A phenylalanine juts from the first turn of a helix in our target, a bacterial histidine kinase, and a 91-residue minibinder was modelled around it. The structures I will describe were all predicted by computer, and each outcome was calculated from the modelled interface, with nothing measured.

Here is the target: MSRTVMIVDDSLFMRKILRGILVENGYIVAAEAGSGIEAMRNLHTYHPDIILLDIILPDSNGLDLLESIIKACPTSHVVVCSSIGQQMVMQKSLDLGAKAFIQKPFTPEKVAEVLHNLED

And here is the starting binder: MSEKEREIEELEARLRRIEEEGNRLLEKGYQEFLAIRAASSGSEDERDAKAFSAAKRFAEENGETAMRFLILYASYLEVVRRIEELERELQ

Predicted complex (target, then binder):
Amino acid sequence: MSRTVMIVDDSLFMRKILRGILVENGYIVAAEAGSGIEAMRNLHTYHPDIILLDIILPDSNGLDLLESIIKACPTSHVVVCSSIGQQMVMQKSLDLGAKAFIQKPFTPEKVAEVLHNLED
Amino acid sequence: MSEKEREIEELEARLRRIEEEGNRLLEKGYQEFLAIRAASSGSEDERDAKAFSAAKRFAEENGETAMRFLILYASYLEVVRRIEELERELQ
């Protein structure tokens, strides 16, 4: 059974790269969002299995958005995918309930590995 | 700062430039589509003529856009793999 993914990242280039990686690895990209507002608006429509979240977004505090997403969709696995590399930010993301953290830049293999490890 | 760390910084700067180029490529196509769609209002005859012109222009630009995107993506991945290699060598 294919898992569904929502991609949240303000970069069209990054979303197109991530979509390609996900489709090649058997995931369904159910939604994309370029902002925190768009992500929250679409969240109830899709109930994605996985949310790939960049915490650097033009309209939101990314850690506050992460917390809001987890509260709104507690059955979804949130994976943070961001260029922020500070250990404190990565640890805070996990403490708030993110299942994993992928630091940009990433390879397709890293993304696939992280998502594979989410399988129950 | 070591030579490998300096090289990683230069490669990261190159990734940012590739991403910026990719975003300009994709956004330009999207903005052109939105402009054509907005201009498609009006009488039925005007909408038909604009829809035909929009479809033709969109098809022509999407082929070039796809090729340019693939080139940018290949370059992006090459740089990412080089950064990964250098980071392993620093361990």

That phenylalanine was the target's F13, in a nonpolar patch with L12, M14 and I17, bordered by S11 and K16. Alongside ran the target's stretch from Q103 to E109. The binder met this surface with its first and third helices. Each design was made from, and compared with, the best so far, which I will call the reference.

## Design 1: E19D and N23G

We begin in the binder's first helix, where E19 and N23 both hydrogen-bonded to target S11. E19 also lay against target F13 and M14, while N23 bonded to the backbone of L12 and F13. With both shortened, predicted affinity fell sharply. No reliable pose emerged, perhaps because glycine has no side chain to make those bonds and also weakens helices.

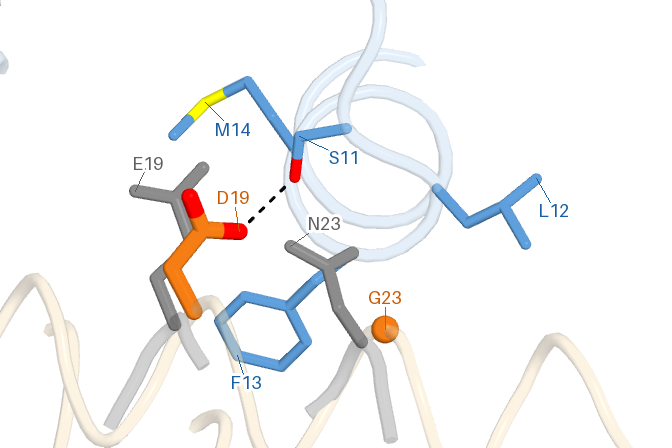
E19D and N23G, with old side chains gray, new ones orange, and target S11, L12, F13 and M14 blue. Dashes in these pictures mark polar contacts in a single prediction; a bond that most other predictions lack is treated as absent in the text.

## Design 2: L15E and L26D

Two binder leucines became acids: L15, which rested on target P105, and L26, which covered target L12, F13 and K16. Computed binding went down. E15 still reached the proline, but D26 only grazed K16, so lost nonpolar cover at 26 was the likelier cause.

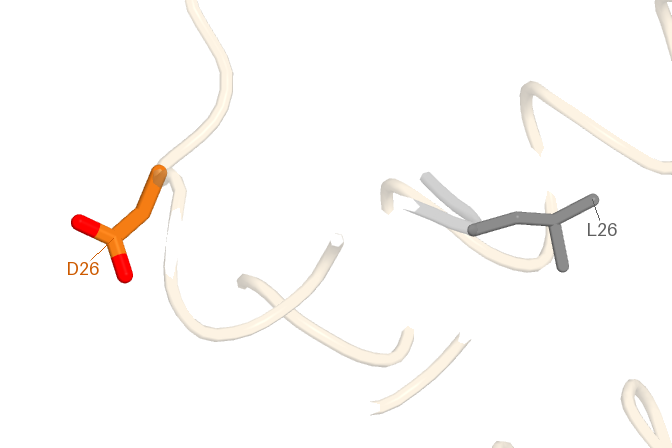
L26D, with the old binder laid onto the new pose and no target residue close enough to draw.

## Design 3: Y30H and E87R

Neither Y30 nor E87 of the binder had a steady partner on the target. Replacing them was computed to be strongly favorable, and this design became the reference. H30 settled against target L12, and R87 brushed target Q103 and P105. Such modest contacts hardly explain so large a gain, and neither replacement was tested alone.

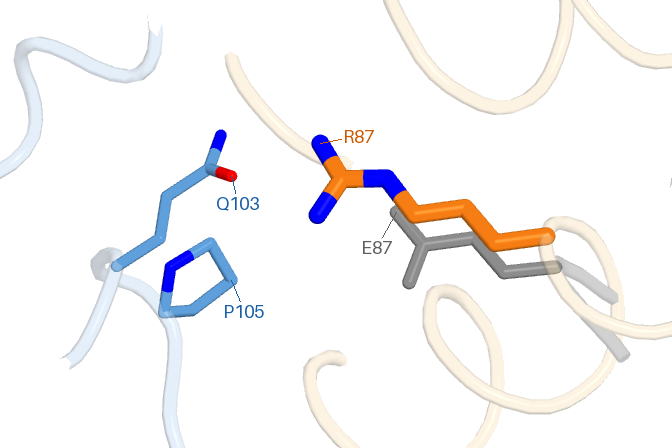
E87R beside target Q103 and P105.

## Design 4: L26W and L77Y

Next, aromatic rings replaced binder L26, over target L12, F13 and K16, and binder L77, against target P108. The pair was predicted to destabilize the complex severely. The binder could not be placed with confidence, possibly because one or both rings needed more room than leucine.

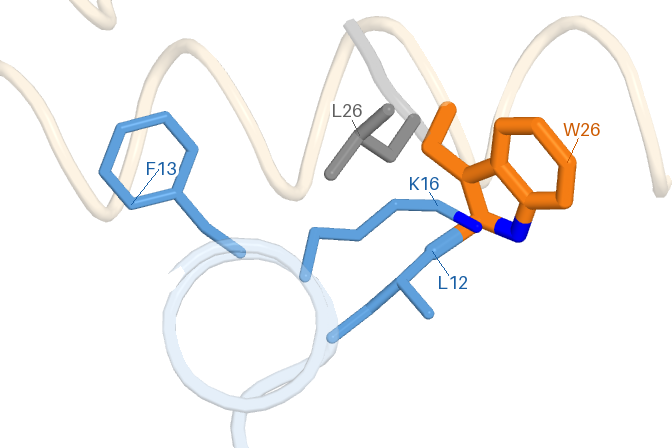
L26W with target L12, F13 and K16.

## Design 5: E27A, V80T and E85Q

On the binder, E27 skimmed target L12, V80 sat on target P105, F106 and T107, and E85 had no lasting contact. Predicted affinity held about level, and the reference stayed. T80 kept P105 and F106, though not T107, and little changed at the other positions. Threonine, shaped much like valine, apparently served as well.

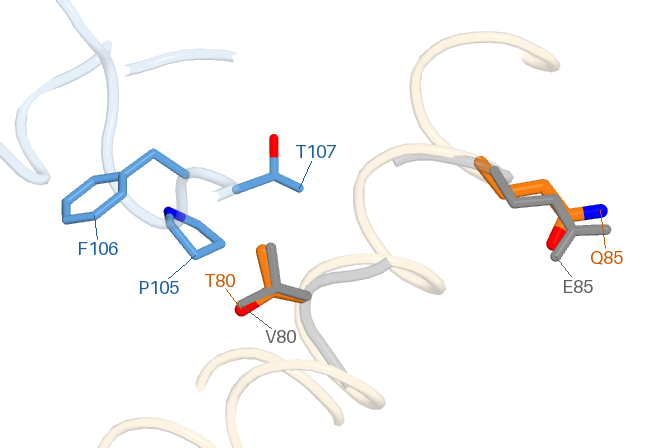
V80T and E85Q with target P105, F106 and T107.

## Design 6: A66E and V80T

The same replacement of V80, over target P105, F106 and T107, now came with one at binder A66, which had no steady partner. Computed binding went up, and both entered the reference. E66 formed a salt bridge with target K16, T80 kept the valine's contacts, and binder F69 gained target I17. Since V80T had been part of a neutral design, the new charge pair was the more plausible source.

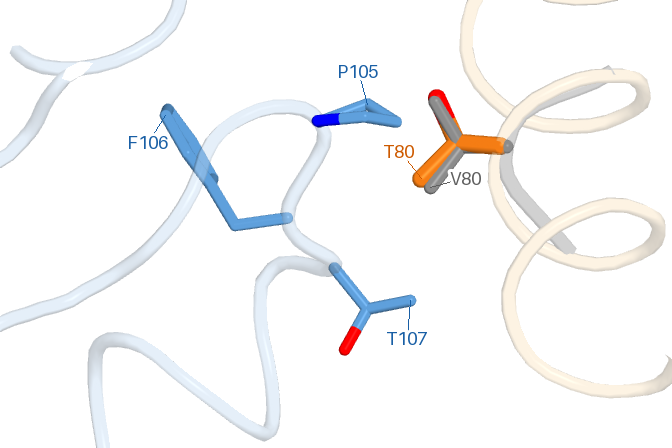
V80T against target P105, F106 and T107.

## Design 7: G22L and F69D

Binder G22 lay just within reach of target F13, while binder F69 spread across F13, K16 and I17. Predicted affinity dropped steeply with these replacements, and no dependable pose was found. Aspartate would put a charge against nonpolar side chains, and leucine might crowd F13; either could have been responsible.

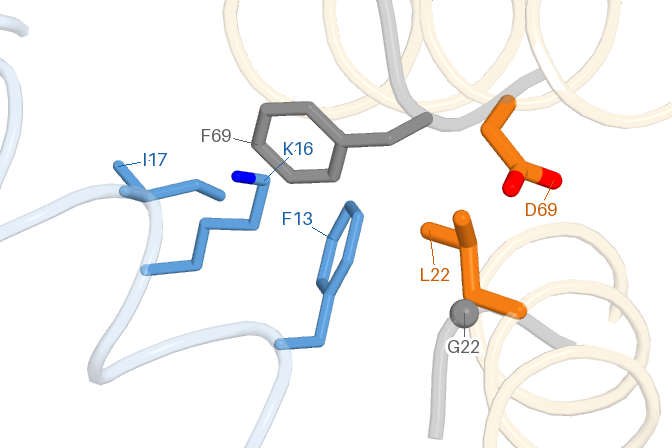
F69D and G22L laid onto the earlier design's pose, with target F13, K16 and I17.

## Design 8: N23D and Y76W

Binder N23 hydrogen-bonded to target S11 and the backbone of L12 and F13, and binder Y76 leaned on target F13 and I17. The replacements were computed to be about neutral and were not kept. D23 preserved the hydrogen bonds, as suits an aspartate facing the start of a helix. W76 added target M14 and F106, but binder E19 lost its bond to S11, so gain and loss may have cancelled.

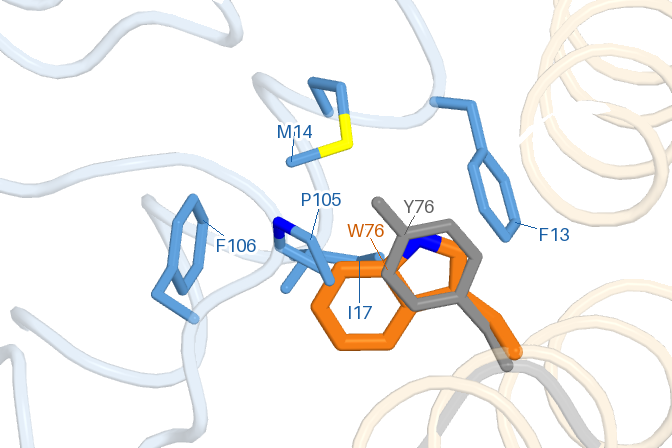
Y76W among target F13, M14, I17, P105 and F106.

## Design 9: L15M, G22L and Y76E

This design altered binder L15, on target P105; G22, at the edge of target F13; and Y76, on target F13 and I17. The combination was computed to be highly unfavorable, leaving no trustworthy pose. An acid facing the nonpolar patch was an obvious suspect, but so was G22L, shared with design 7.

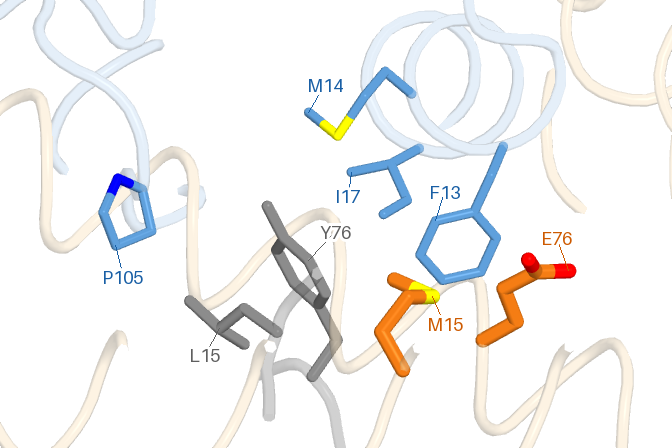
Y76E and L15M laid onto the earlier design's pose, with target F13, M14, I17 and P105.

## Design 10: E19K and L26H

Binder E19 bonded to target S11 and touched F13 and M14, while binder L26 spanned target L12, F13 and K16. Computed binding went far down. K19 stayed against the same residues without the hydrogen bond, and H26 lost F13. Both losses may have contributed, as may a positive charge near the positive end of the target's helix.

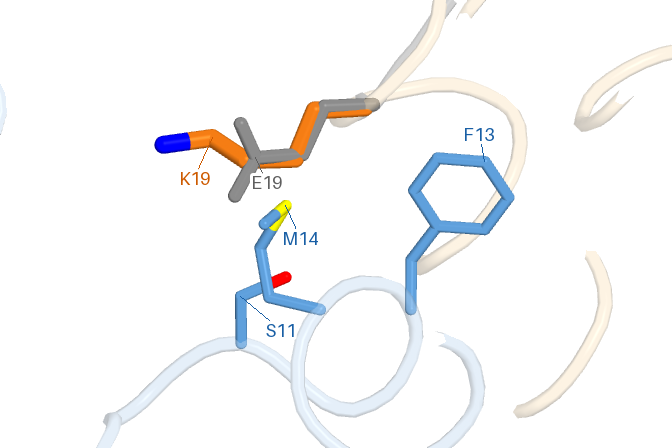
E19K beside target S11, F13 and M14.

## Design 11: L25V and Y76W

Tryptophan again replaced binder Y76, over target F13 and I17, this time with a change at binder L25, which made no regular contact. Predicted affinity scarcely moved, and the reference stood. V25 stayed off the target, while W76 again added M14 and F106. Wider contact, it seemed, was no guarantee of a predicted gain.

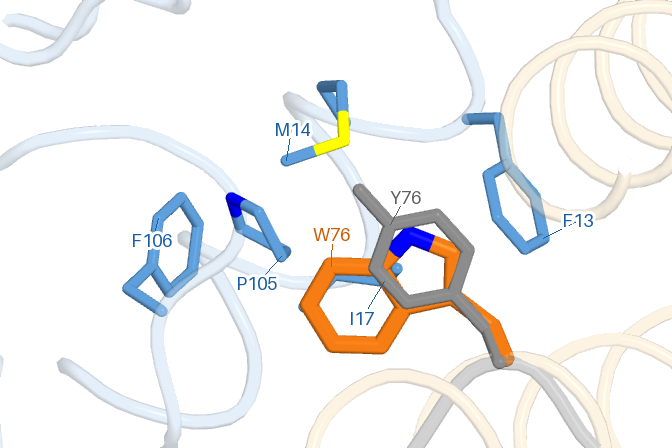
Y76W with target F13, M14, I17, P105 and F106.

## Design 12: E19I, N23D and Y76W

Here the replacements of design 8 were joined by one at binder E19, the partner of target S11, F13 and M14. Computed binding was essentially unchanged, so none was carried forward. I19 kept F13 and M14 without bonding to S11, D23 held the asparagine's hydrogen bonds, and W76 reached as far as target P108. The bond from position 19 therefore looked dispensable, at least in this company.

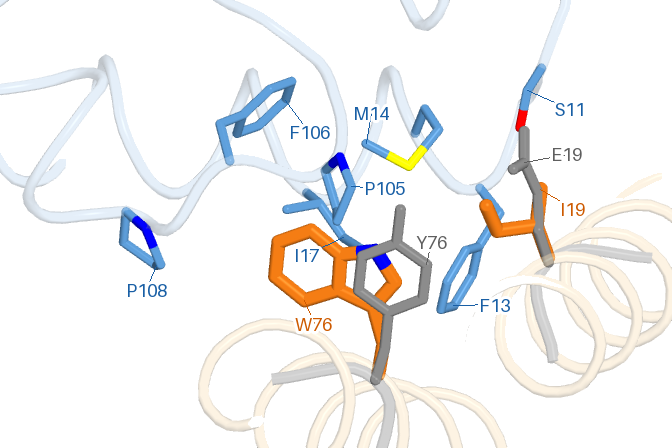
Y76W and E19I with target S11, F13, M14, I17, F106 and P108.

## Design 13: E27P, Y73R and E84I

Binder E27 and E84 lightly touched target L12 and T107, respectively, and binder Y73 lay on target I17. Their replacement was predicted neither to stabilize nor to destabilize the complex appreciably, and the reference remained. P27 met L12 more fully, R73 kept I17, and I84 skimmed target P105 and T107. Arginine's long hydrocarbon stem probably stood in for the ring.

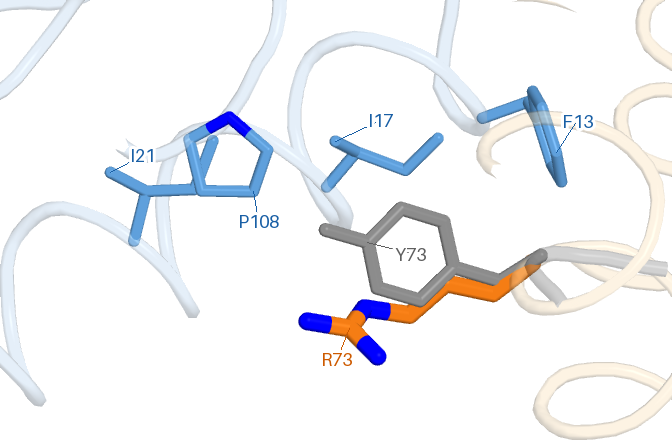
Y73R near target F13, I17, I21 and P108.

## Design 14: L26A, E27N and E66L

Recall that binder L26 covered target L12, F13 and K16, E27 grazed L12, and E66 paired with K16. Replacing all three sent predicted affinity down a long way. A26 reached only L12, N27 still grazed it, and L66 had no steady partner. Elsewhere contacts shifted, with binder T80 and I83 leaving target P105. Lost cover over F13 and the broken salt bridge were the likely costs.

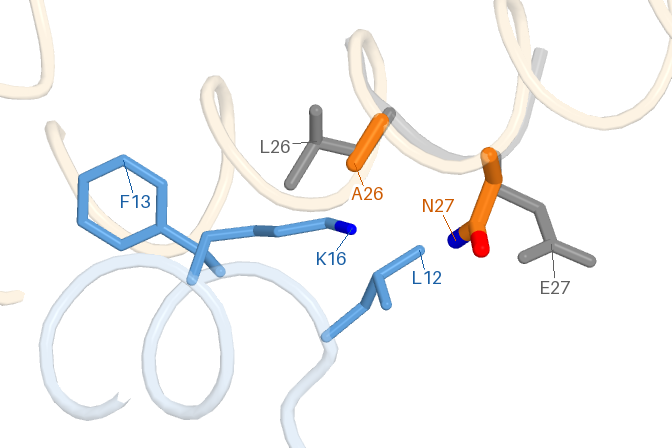
L26A and E27N with target L12, F13 and K16.

## Design 15: L26A and E66V

Alanine again replaced binder L26, over target L12, F13 and K16, while valine replaced binder E66, the partner of K16. This was predicted to destabilize the complex. A26 again held only L12 and the salt bridge vanished, suggesting the same causes. The contacts did not clearly explain why the penalty was smaller than in design 14.

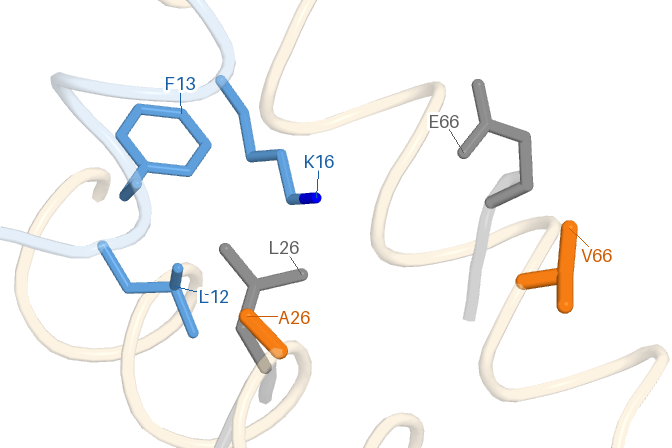
L26A and E66V with target L12, F13 and K16.

## Design 16: L26M and F69Q

Binder L26 and F69 shared target F13 and K16, with the leucine also on L12 and the ring on I17. Computed binding went down sharply. M26 kept the leucine's partners, but Q69 made no steady contact, binder E66 lost its salt bridge, and binder E19 left target M14. I would infer that the ring both covered the patch and helped position K16.

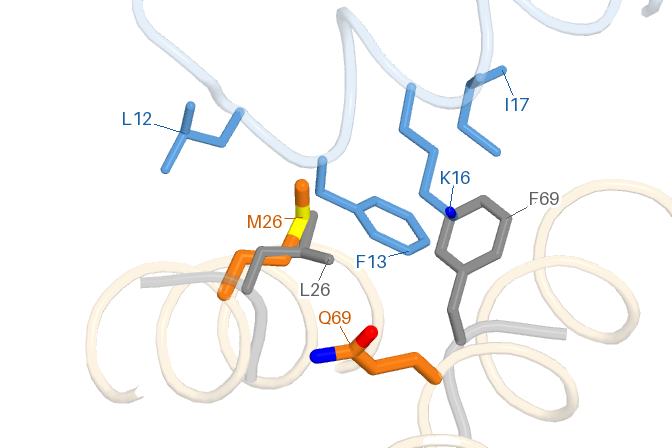
L26M and F69Q with target L12, F13, K16 and I17.

## Design 17: E3P, D45R and Y76W

Binder E3, near the chain's start, and D45, in the second helix, had no steady partners, while Y76 rested on target F13 and I17. Predicted affinity rose, and all three replacements were kept. Binder R45 lay against target T45 and Y46 and hydrogen-bonded to the backbone of T45, and W76 added target M14 and F106. Binder E44 gained a salt bridge with target R41, although binder R37 brought a like charge close to it. Because the earlier designs with Y76W were neutral, this second patch was the likeliest explanation, though D45R was never isolated.

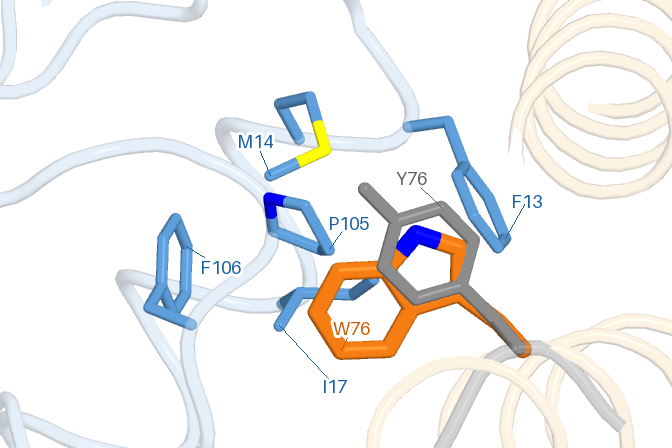
Y76W against target F13, M14, I17, P105 and F106.

## What the target wants

Design 17 was the best overall, carrying E3P, Y30H, D45R, A66E, Y76W, V80T and E87R. Its interface was confidently modelled, and its predicted affinity stood far above that of the starting binder.

Here is its sequence: MSPKEREIEELEARLRRIEEEGNRLLEKGHQEFLAIRAASSGSERERDAKAFSAAKRFAEENGETEMRFLILYASWLEVTRRIEELRRELQ

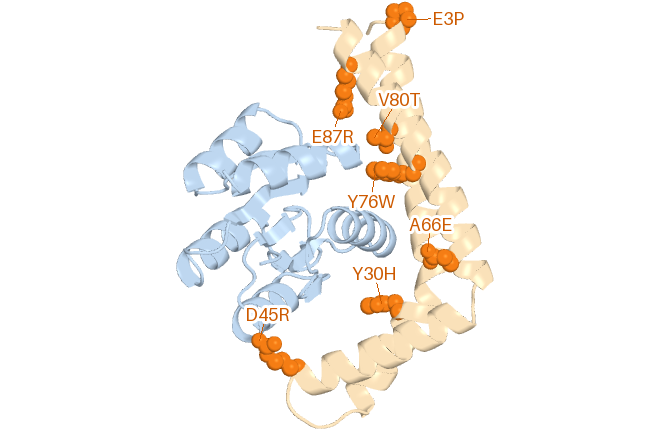
The whole final complex, with the target pale blue, the binder pale orange, and side chains that differ from the start as orange spheres.

Above all, the predictions favored nonpolar cover around target F13: leucine at binder position 26, phenylalanine at 69, and tyrosine or tryptophan at 76. Asparagine or aspartate at binder 23 supplied hydrogen bonds to target S11 and the adjoining backbone. Binder 19 accepted glutamate or, in one combination, isoleucine, and binder 80 took valine or threonine against target P105 and F106.

Around that core, the favored designs had glutamate at binder 66 for target K16, histidine at 30 for target L12, arginine at 87 near target Q103, and arginine at 45 for target T45 and Y46.

The predictions went against designs that made binder 26 small, polar or very bulky, put a polar residue at 69 or an acid at 76, or gave up the acid at 66. They also disfavored designs with leucine at 22, glycine at 23, or lysine or aspartate at 19. Those replacements always came with others, so the firmest lesson was the recurring one: computed binding was best with the target's phenylalanine snugly covered and its polar neighbors paired.